Student: The target is the delta subunit of DNA polymerase III from Bacillota: MNFYLLYGTDTSIIGREIDIIKEKLSISDNDVIYYNIEDIQNVVDEALTISMFSANKLIVIDSTIYLSQKKDIENINLLENYFNNYNSNSYLVFVSNSDTIDSRKKLVKFINSNGTTKKVEANDEYLSDYVNDYLKKKNYKMSSMDINIFINRVGNNINNIKNELDKLMLYKIDDKVINNSDIMLLTEENTDNSVYDLVSALLKNNNSKAIKLYKDFVMNGIDLNQIIAIIASQIRLLFQVKRLYNSGKSNDEIAKILEFKSVYRVKYLLSDSYYYSEDTLIKYLSKLSNIDRDIKINNIDGNILLELFIAGKDY

The starting design is a 64-residue minibinder: MTKEEKREEQIKLKIELILEAEKELGEDDLYTLTFKVKGMIFENEEEAKEFVEEIVEKLKEEKK

Folding the sequences together gives this model.
Amino acid sequence: MNFYLLYGTDTSIIGREIDIIKEKLSISDNDVIYYNIEDIQNVVDEALTISMFSANKLIVIDSTIYLSQKKDIENINLLENYFNNYNSNSYLVFVSNSDTIDSRKKLVKFINSNGTTKKVEANDEYLSDYVNDYLKKKNYKMSSMDINIFINRVGNNINNIKNELDKLMLYKIDDKVINNSDIMLLTEENTDNSVYDLVSALLKNNNSKAIKLYKDFVMNGIDLNQIIAIIASQIRLLFQVKRLYNSGKSNDEIAKILEFKSVYRVKYLLSDSYYYSEDTLIKYLSKLSNIDRDIKINNIDGNILLELFIAGKDY
Amino acid sequence: MTKEEKREEQIKLKIELILEAEKELGEDDLYTLTFKVKGMIFENEEEAKEFVEEIVEKLKEEKK
């Protein structure tokens, strides 16, 4: 089968399915090429190019705009012509980041008849099987009960699950048995750990790390108003946890008041609390408020204002 | 009281406190107070009042 269509809202699972195809076909990372379907001429040219030694290659085509957003693509007939006389060493994976696709498209009909179409979903059974297989390949053991606890704690993002499993495996390398206490000690609840890491770097005056993490948000296309809101929300959370802790509340009481699902979130948020005061957190909220207001009133490039803030510079 | 009802009560309380602070604060300072208070969860009405009063006093001191 030289043609695949993968669609779903979870890009991490789409990524894993691409990796499964790559491994099944024994294609190295260097032979995986990415295109947007808007570049249809380049897609066809790449597909027709015969590599040295006739190596198989995987061409991954982001097709969301064509298959799910119903936008017409100039020269789509070039792809249809390619299907009539395709290169058997070229494996094409069409991807749509949506829970629906337009079944009327000739591309969809062709792949349904001549390839593999798969809707990808991150349900509990899928995630449990992934965790079990990942650990089994490395000769680690975790009970089914603890796998469920792990997934409920970490969430349904496959890349985050893999990262948290790698941490557990490193910690438990000597006996290779992961239990509930290991999960509770080493894994973080399903929160955006990159936001925590950004704010933590900022509070510790590690501005170069904070800038790198900020730029990752920007490169991932997160809207500027969302970035301000995300940073502010994390700072408010740290403030509330620290203030309640300083007032004598237990970790259990703090989790109940702030409506956390797990007391380990309180422990995680407190882990760096020595590095900053309540007043420092309030001052950072004032700086963010000024930036938020200046963007709306003065029409200043918000990226510049936020970069200065992240770099620890006054505006 | 449900989780949703608690959240609605918190929103109403914050609006009342912000409107009262409007009598003492300029537009920029009111924006900052609102920015700090939104999204926070207070254990009770008295804690919310104390926090808002603390922020109002700090904002007034910065104008000296």

Where do they meet?

Tutor: On a mostly helical surface of the target. Every structure and outcome here is computed, and none comes from a binding experiment.

On binder helix 2, F35 lies among target I228, A232, L285, L288, S289 and D292, with binder D28, Y31, T32 and K36 making contacts alongside. The following loop crosses target R236, F239 and Q240. Helix 3 sets F51 against target F239 and I282, and helix 1 reaches target E259. Each trial edits the parent, meaning the best design so far.

Student: What do D28Y and F35W do in trial 1?

Tutor: Predicted affinity falls sharply. In the parent, D28 forms a salt bridge with target R293, and F35 occupies a largely nonpolar pocket. The variant has no reliable placement. Losing the charge or crowding the pocket with tryptophan could each be responsible.

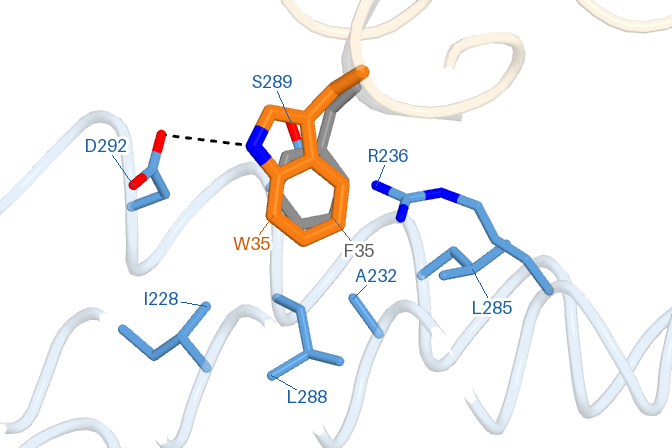
F35W among target I228, A232, R236, L285 and L288, with the old side chain gray, the new one orange and target residues blue. In every panel, a dashed line is a polar contact in that particular model; the discussion ignores those that don't recur across predictions.

Student: Trial 2 pairs F35I with I41L. How does it fare?

Tutor: It underperforms badly in silico, with no dependable binding arrangement. Isoleucine is hydrophobic, but may not fill the space that the flat F35 ring does. Binder I41 hydrogen bonds to target Q240 through its backbone, which leucine could also do, though this pair cannot separate the effects.

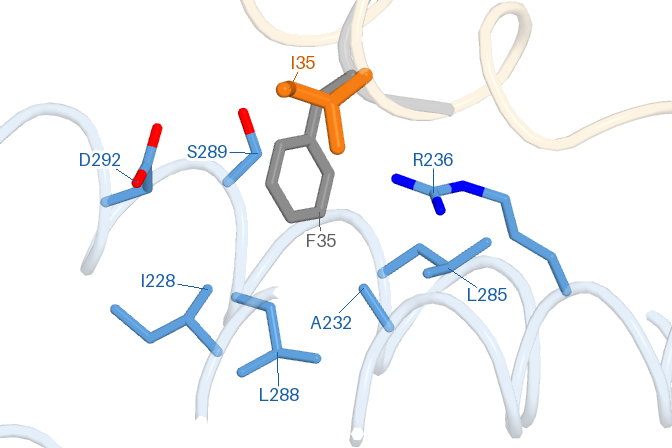
F35I laid onto the parent's pose, near target I228, A232, L285 and L288.

Student: And Y31E with F35Y in trial 3?

Tutor: There is a large fall in predicted affinity. The parent's Y31 hydrogen bonds to target D292 and rests against R293, while the variant's contacts are uncertain. Glutamate may be repelled by D292, and tyrosine at binder position 35 may bury a hydroxyl in nonpolar surroundings.

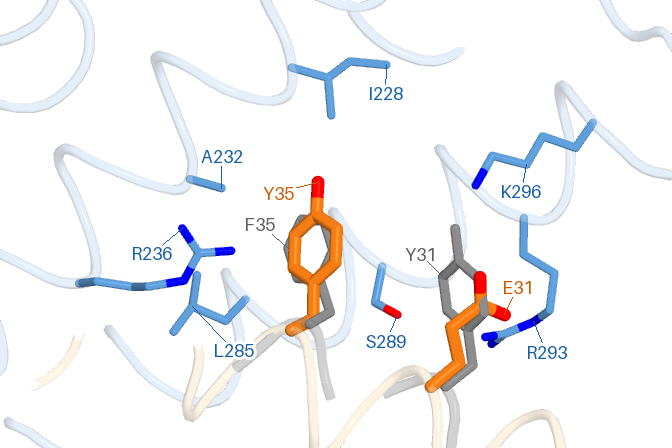
F35Y and Y31E with target I228, A232, L285, R293 and K296.

Student: Trial 4 is K3P alone. What happens?

Tutor: Predicted affinity is about unchanged, and the parent stays. Binder K3 leans on target E259, whereas proline makes no lasting contact. Binder F35 also loses touch with target I228. Neither contact seems essential.

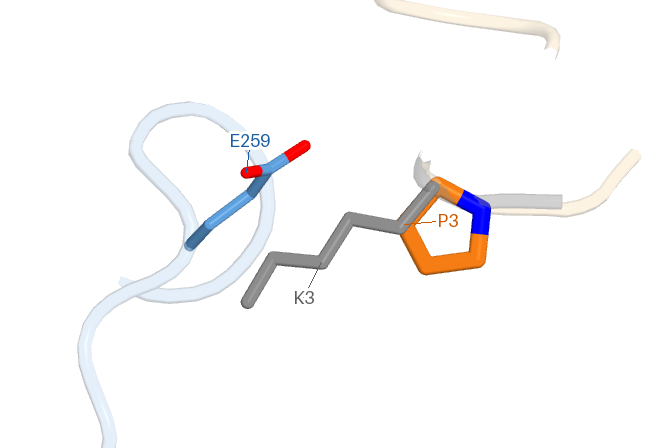
K3P beside target E259.

Student: What about K38I and F51I in trial 5?

Tutor: The pair underperforms the parent by a wide margin in silico. Binder K38 bonds through its backbone to target R236, despite their neighbouring positive charges, and F51 covers target F239 and I282. The variant cannot be placed with confidence. Any relief of repulsion may be outweighed by losing the ring, but either edit could be harmful.

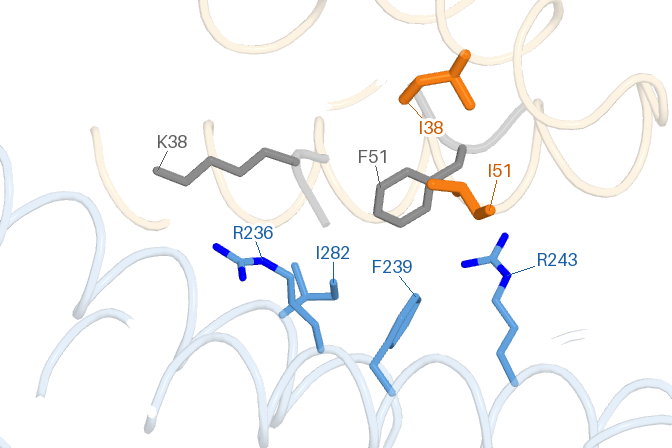
F51I and K38I laid onto the parent's pose, with target R236, F239, R243 and I282.

Student: Trial 6 combines K3P with K6R. What is the result?

Tutor: Predicted affinity rises greatly, and this becomes the parent. Binder R6 keeps the lysine's salt bridge to target E259 and adds a hydrogen bond to the backbone of target I257, while P3 only grazes E259. Elsewhere, binder K38 settles against target R236, and binder I55 against target I282. Since K3P alone is neutral, K6R probably drives the gain, its broad guanidinium group able to serve both partners at once.

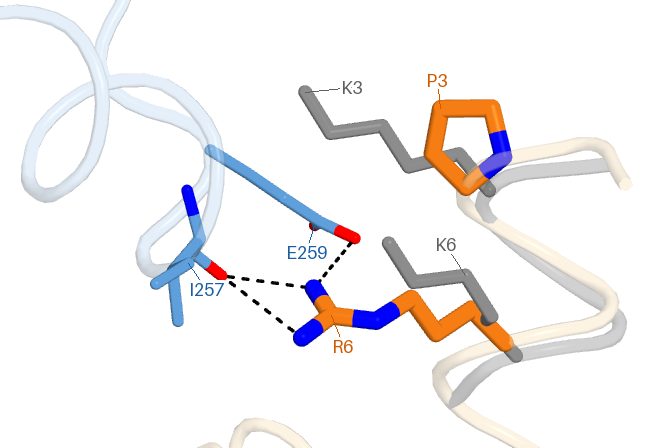
K6R and K3P beside target I257 and E259.

Student: How do K36T and E43V do in trial 7?

Tutor: They underperform in silico. Binder K36 lies along target I282, L285 and S286, hydrogen bonding to the last; threonine instead makes only a backbone bond to target R236. Valine gives up E43's salt bridge to target K249 and its contact with I257. The binder shifts, and its E9 takes over K249, but the R6 bond to target I257 and the D28 bridge to target R293 disappear. The damage thus seems to spread beyond the edited positions.

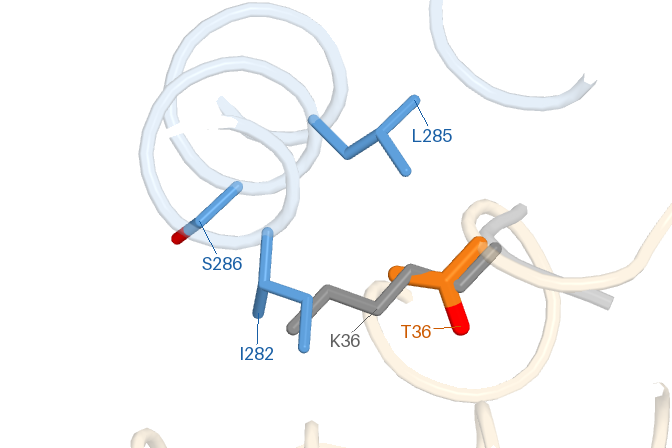
K36T with target I282, L285 and S286.

Student: And trial 8, K38W with I41L?

Tutor: Predicted affinity falls. Binder W38 still touches target R236 but lacks the backbone hydrogen bond. L41 loses the bond to target Q240 and the contact with L258, merely brushing S233 and R236. The pose moves, and binder R6 loses its hydrogen bond and salt bridge. Side chains can evidently disturb backbone bonds, perhaps by repositioning the loop.

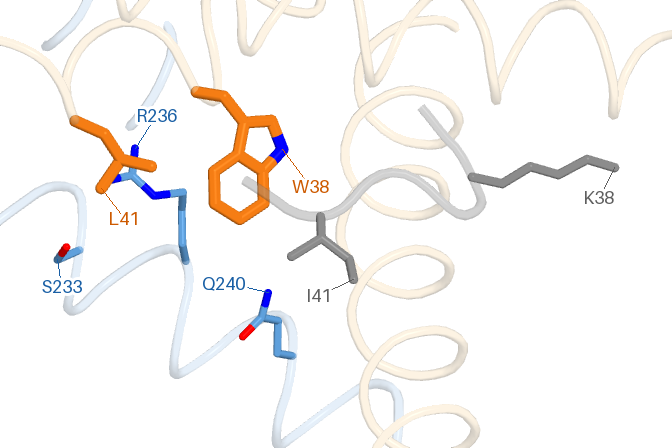
I41L and K38W with target S233, R236 and Q240, the parent laid onto the new pose.

Student: Trial 9 brings Y31L and F35D. What follows?

Tutor: A steep fall in predicted affinity, and no trustworthy pose. Leucine cannot reproduce Y31's hydrogen bond to target D292. Aspartate would put a charge where the F35 ring meets target L285 and L288, close to the acidic D292, which is probably costly.

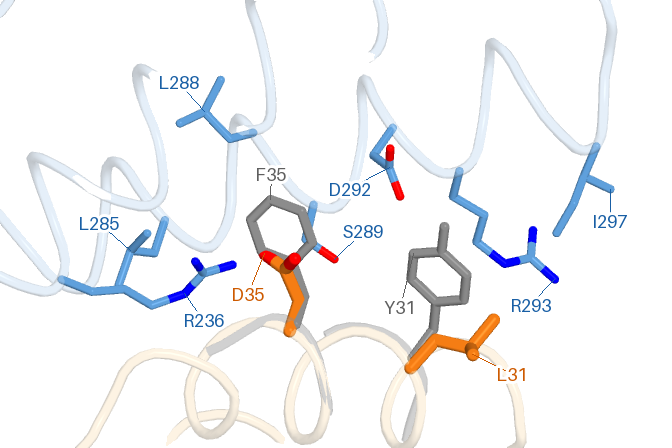
F35D and Y31L laid onto the parent's pose, with target L285, L288, D292 and R293.

Student: What do F51V and E54R give in trial 10?

Tutor: A design that heavily underperforms in silico. F51's contacts with target F239 and I282 go, as does E54's salt bridge with target R243. The binder sits differently, and neither new residue holds on to the target. Valine may be too short, and arginine would face a like charge in the old pose.

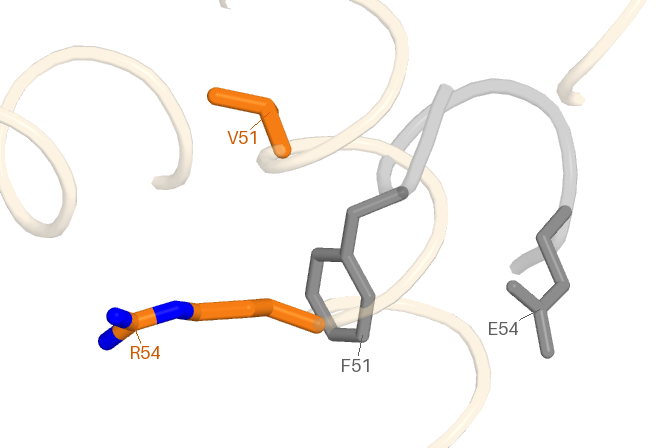
F51V and E54R, with the parent laid onto the new pose.

Student: Trial 11 is the single edit Y31D. How does it compare?

Tutor: Predicted affinity falls a long way, and here one edit is responsible. No convincing pose remains. Aspartate removes the ring that lies against target D292 and R293, and brings a negative charge toward D292. Loss of that ring could also contribute in the Y31E and Y31L trials.

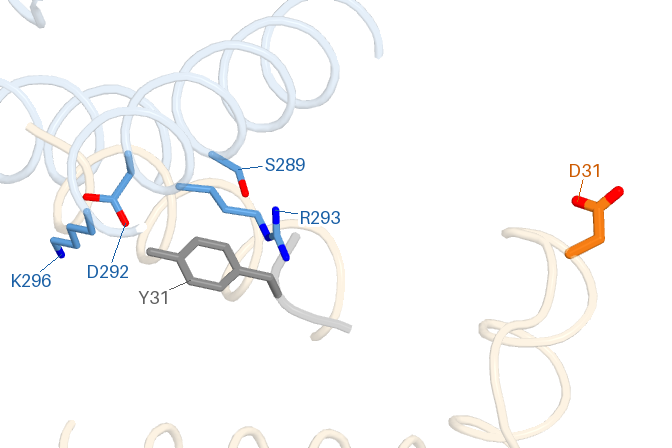
Y31D laid onto the parent's pose, with target S289, D292, R293 and K296.

Student: And L19K in trial 12?

Tutor: It outperforms the parent in silico and is carried forward. Neither leucine nor lysine at this helix 1 position makes a persistent target contact, and binder K38 stops resting against target R236. The contacts do not explain the gain.

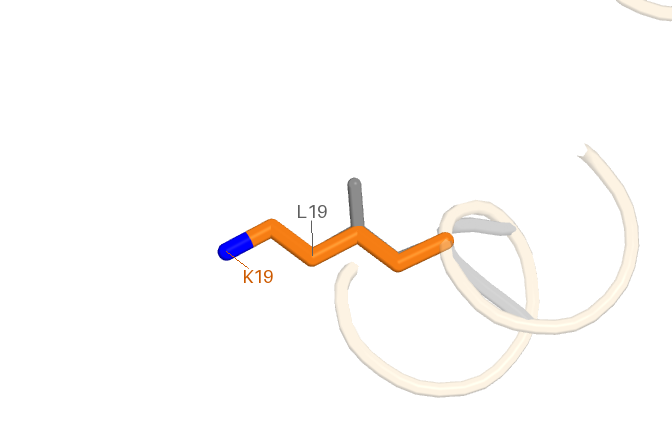
L19K, with the previous parent laid onto the new pose.

Student: Trial 13 has R6I and I55F. What is predicted?

Tutor: A large fall in predicted affinity. Isoleucine can make neither R6's hydrogen bond to target I257 nor its salt bridge with E259, which it only skims. On helix 3, F55 loses I55's contact with target I282 despite being larger. Binder K36 gains a backbone bond to target R236, apparently too little to compensate.

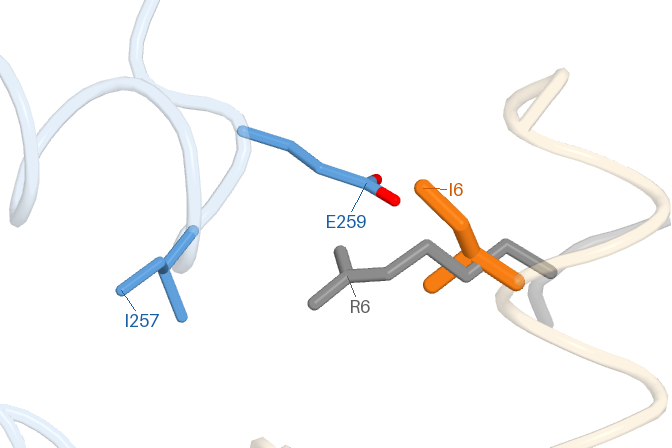
R6I beside target I257 and E259.

Student: What about R6Y with E8Y in trial 14?

Tutor: This variant underperforms severely in silico. Binder Y6 still hydrogen bonds to the backbone of target I257 and touches E259, but the salt bridge is gone. Binder position 8 has no stable target contact before or after. That suggests the charge at position 6 matters, although E8Y may contribute.

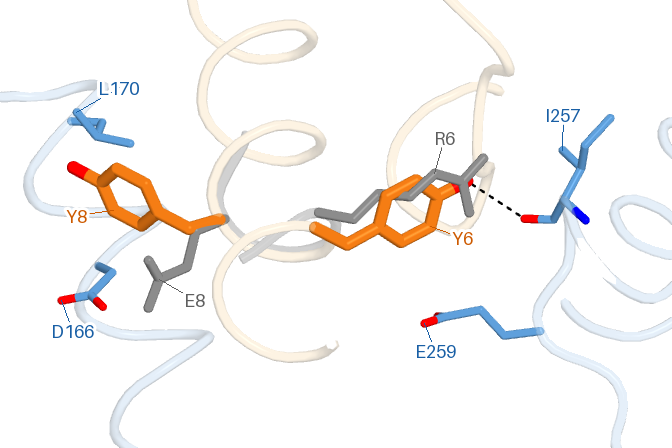
R6Y and E8Y with target D166, L170, I257 and E259, the parent laid onto the new pose.

Student: How does trial 15, E8S with I41H, turn out?

Tutor: Predicted affinity falls. Binder H41 keeps the backbone bond to target Q240 but loses isoleucine's contact with target L258, while position 8 remains unengaged. The more polar histidine may suit that leucine less well, though removing E8 could also affect helix 1.

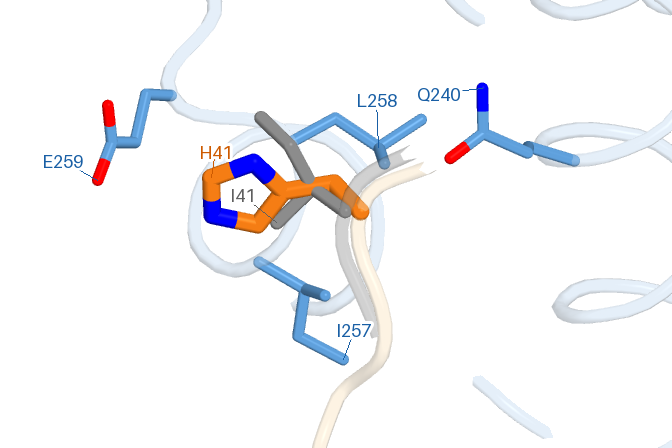
I41H with target Q240, I257, L258 and E259.

Student: And K14R with K36I in trial 16?

Tutor: Predicted affinity rises, and both edits pass into the parent. Binder I36 gives up the lysine's contacts with target S286, keeps those with I282 and L285, and adds a backbone bond to R236. T36 makes that bond too but loses the nonpolar contacts, so hydrophobic fit is the likelier explanation. Binder position 14 does not engage the target in either form, yet K14R cannot be ruled out.

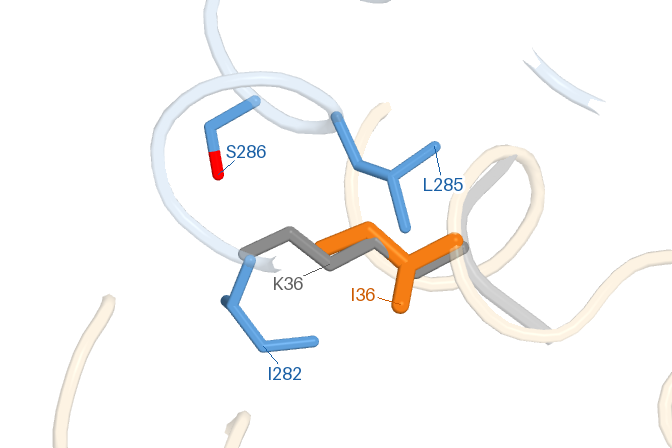
K36I with target I282, L285 and S286.

Student: Trial 17 is I41L by itself. What does it do?

Tutor: Predicted affinity holds about level, so the parent is kept. Leucine preserves the backbone bond to target Q240 and the contact with L258, and also reaches E259. This points to F35I and K38W as the harmful edits in trials 2 and 8, although those have different parents.

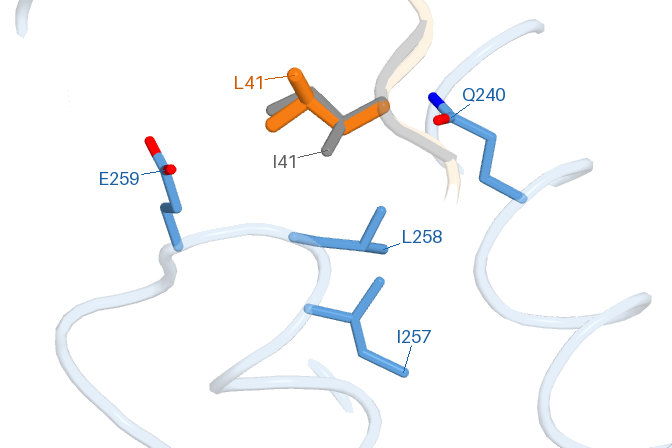
I41L with target Q240, I257, L258 and E259, the parent laid onto the new pose.

Student: Which design is best overall?

Tutor: The one from trial 16, carrying K3P, K6R, K14R, L19K and K36I. It far outperforms the start in silico, and its interface is predicted with confidence.

Its sequence is: MTPEERREEQIKLRIELIKEAEKELGEDDLYTLTFIVKGMIFENEEEAKEFVEEIVEKLKEEKK

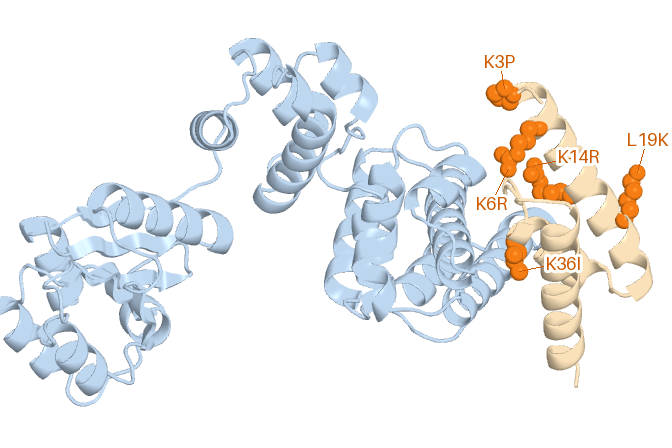
The final complex, with the target pale blue, the binder pale orange and side chains that differ from the start as orange spheres.

Student: So what does this target want from a binder?

Tutor: The predictions favor tyrosine at binder position 31, against target D292 and R293, and phenylalanine at 35, in the pocket by target A232 and L288. Every replacement of F35 fares far worse, though always alongside another edit. They also favor arginine at binder position 6, joining target E259 and the I257 backbone. Aliphatic side chains appear to suit binder position 36, with isoleucine against target I282 and L285, and position 41, with isoleucine or leucine against target L258.

The best design also keeps binder F51 against target F239 and I282, the loop's backbone bonds to target R236 and Q240, and acidic D28, E43 and E54 opposite target R293, K249 and R243, though the evidence for these comes from paired edits. The predictions argue against an acid near target D292, an uncharged residue at binder position 6, smaller replacements for the interface rings, and a bulky aromatic at loop position 38.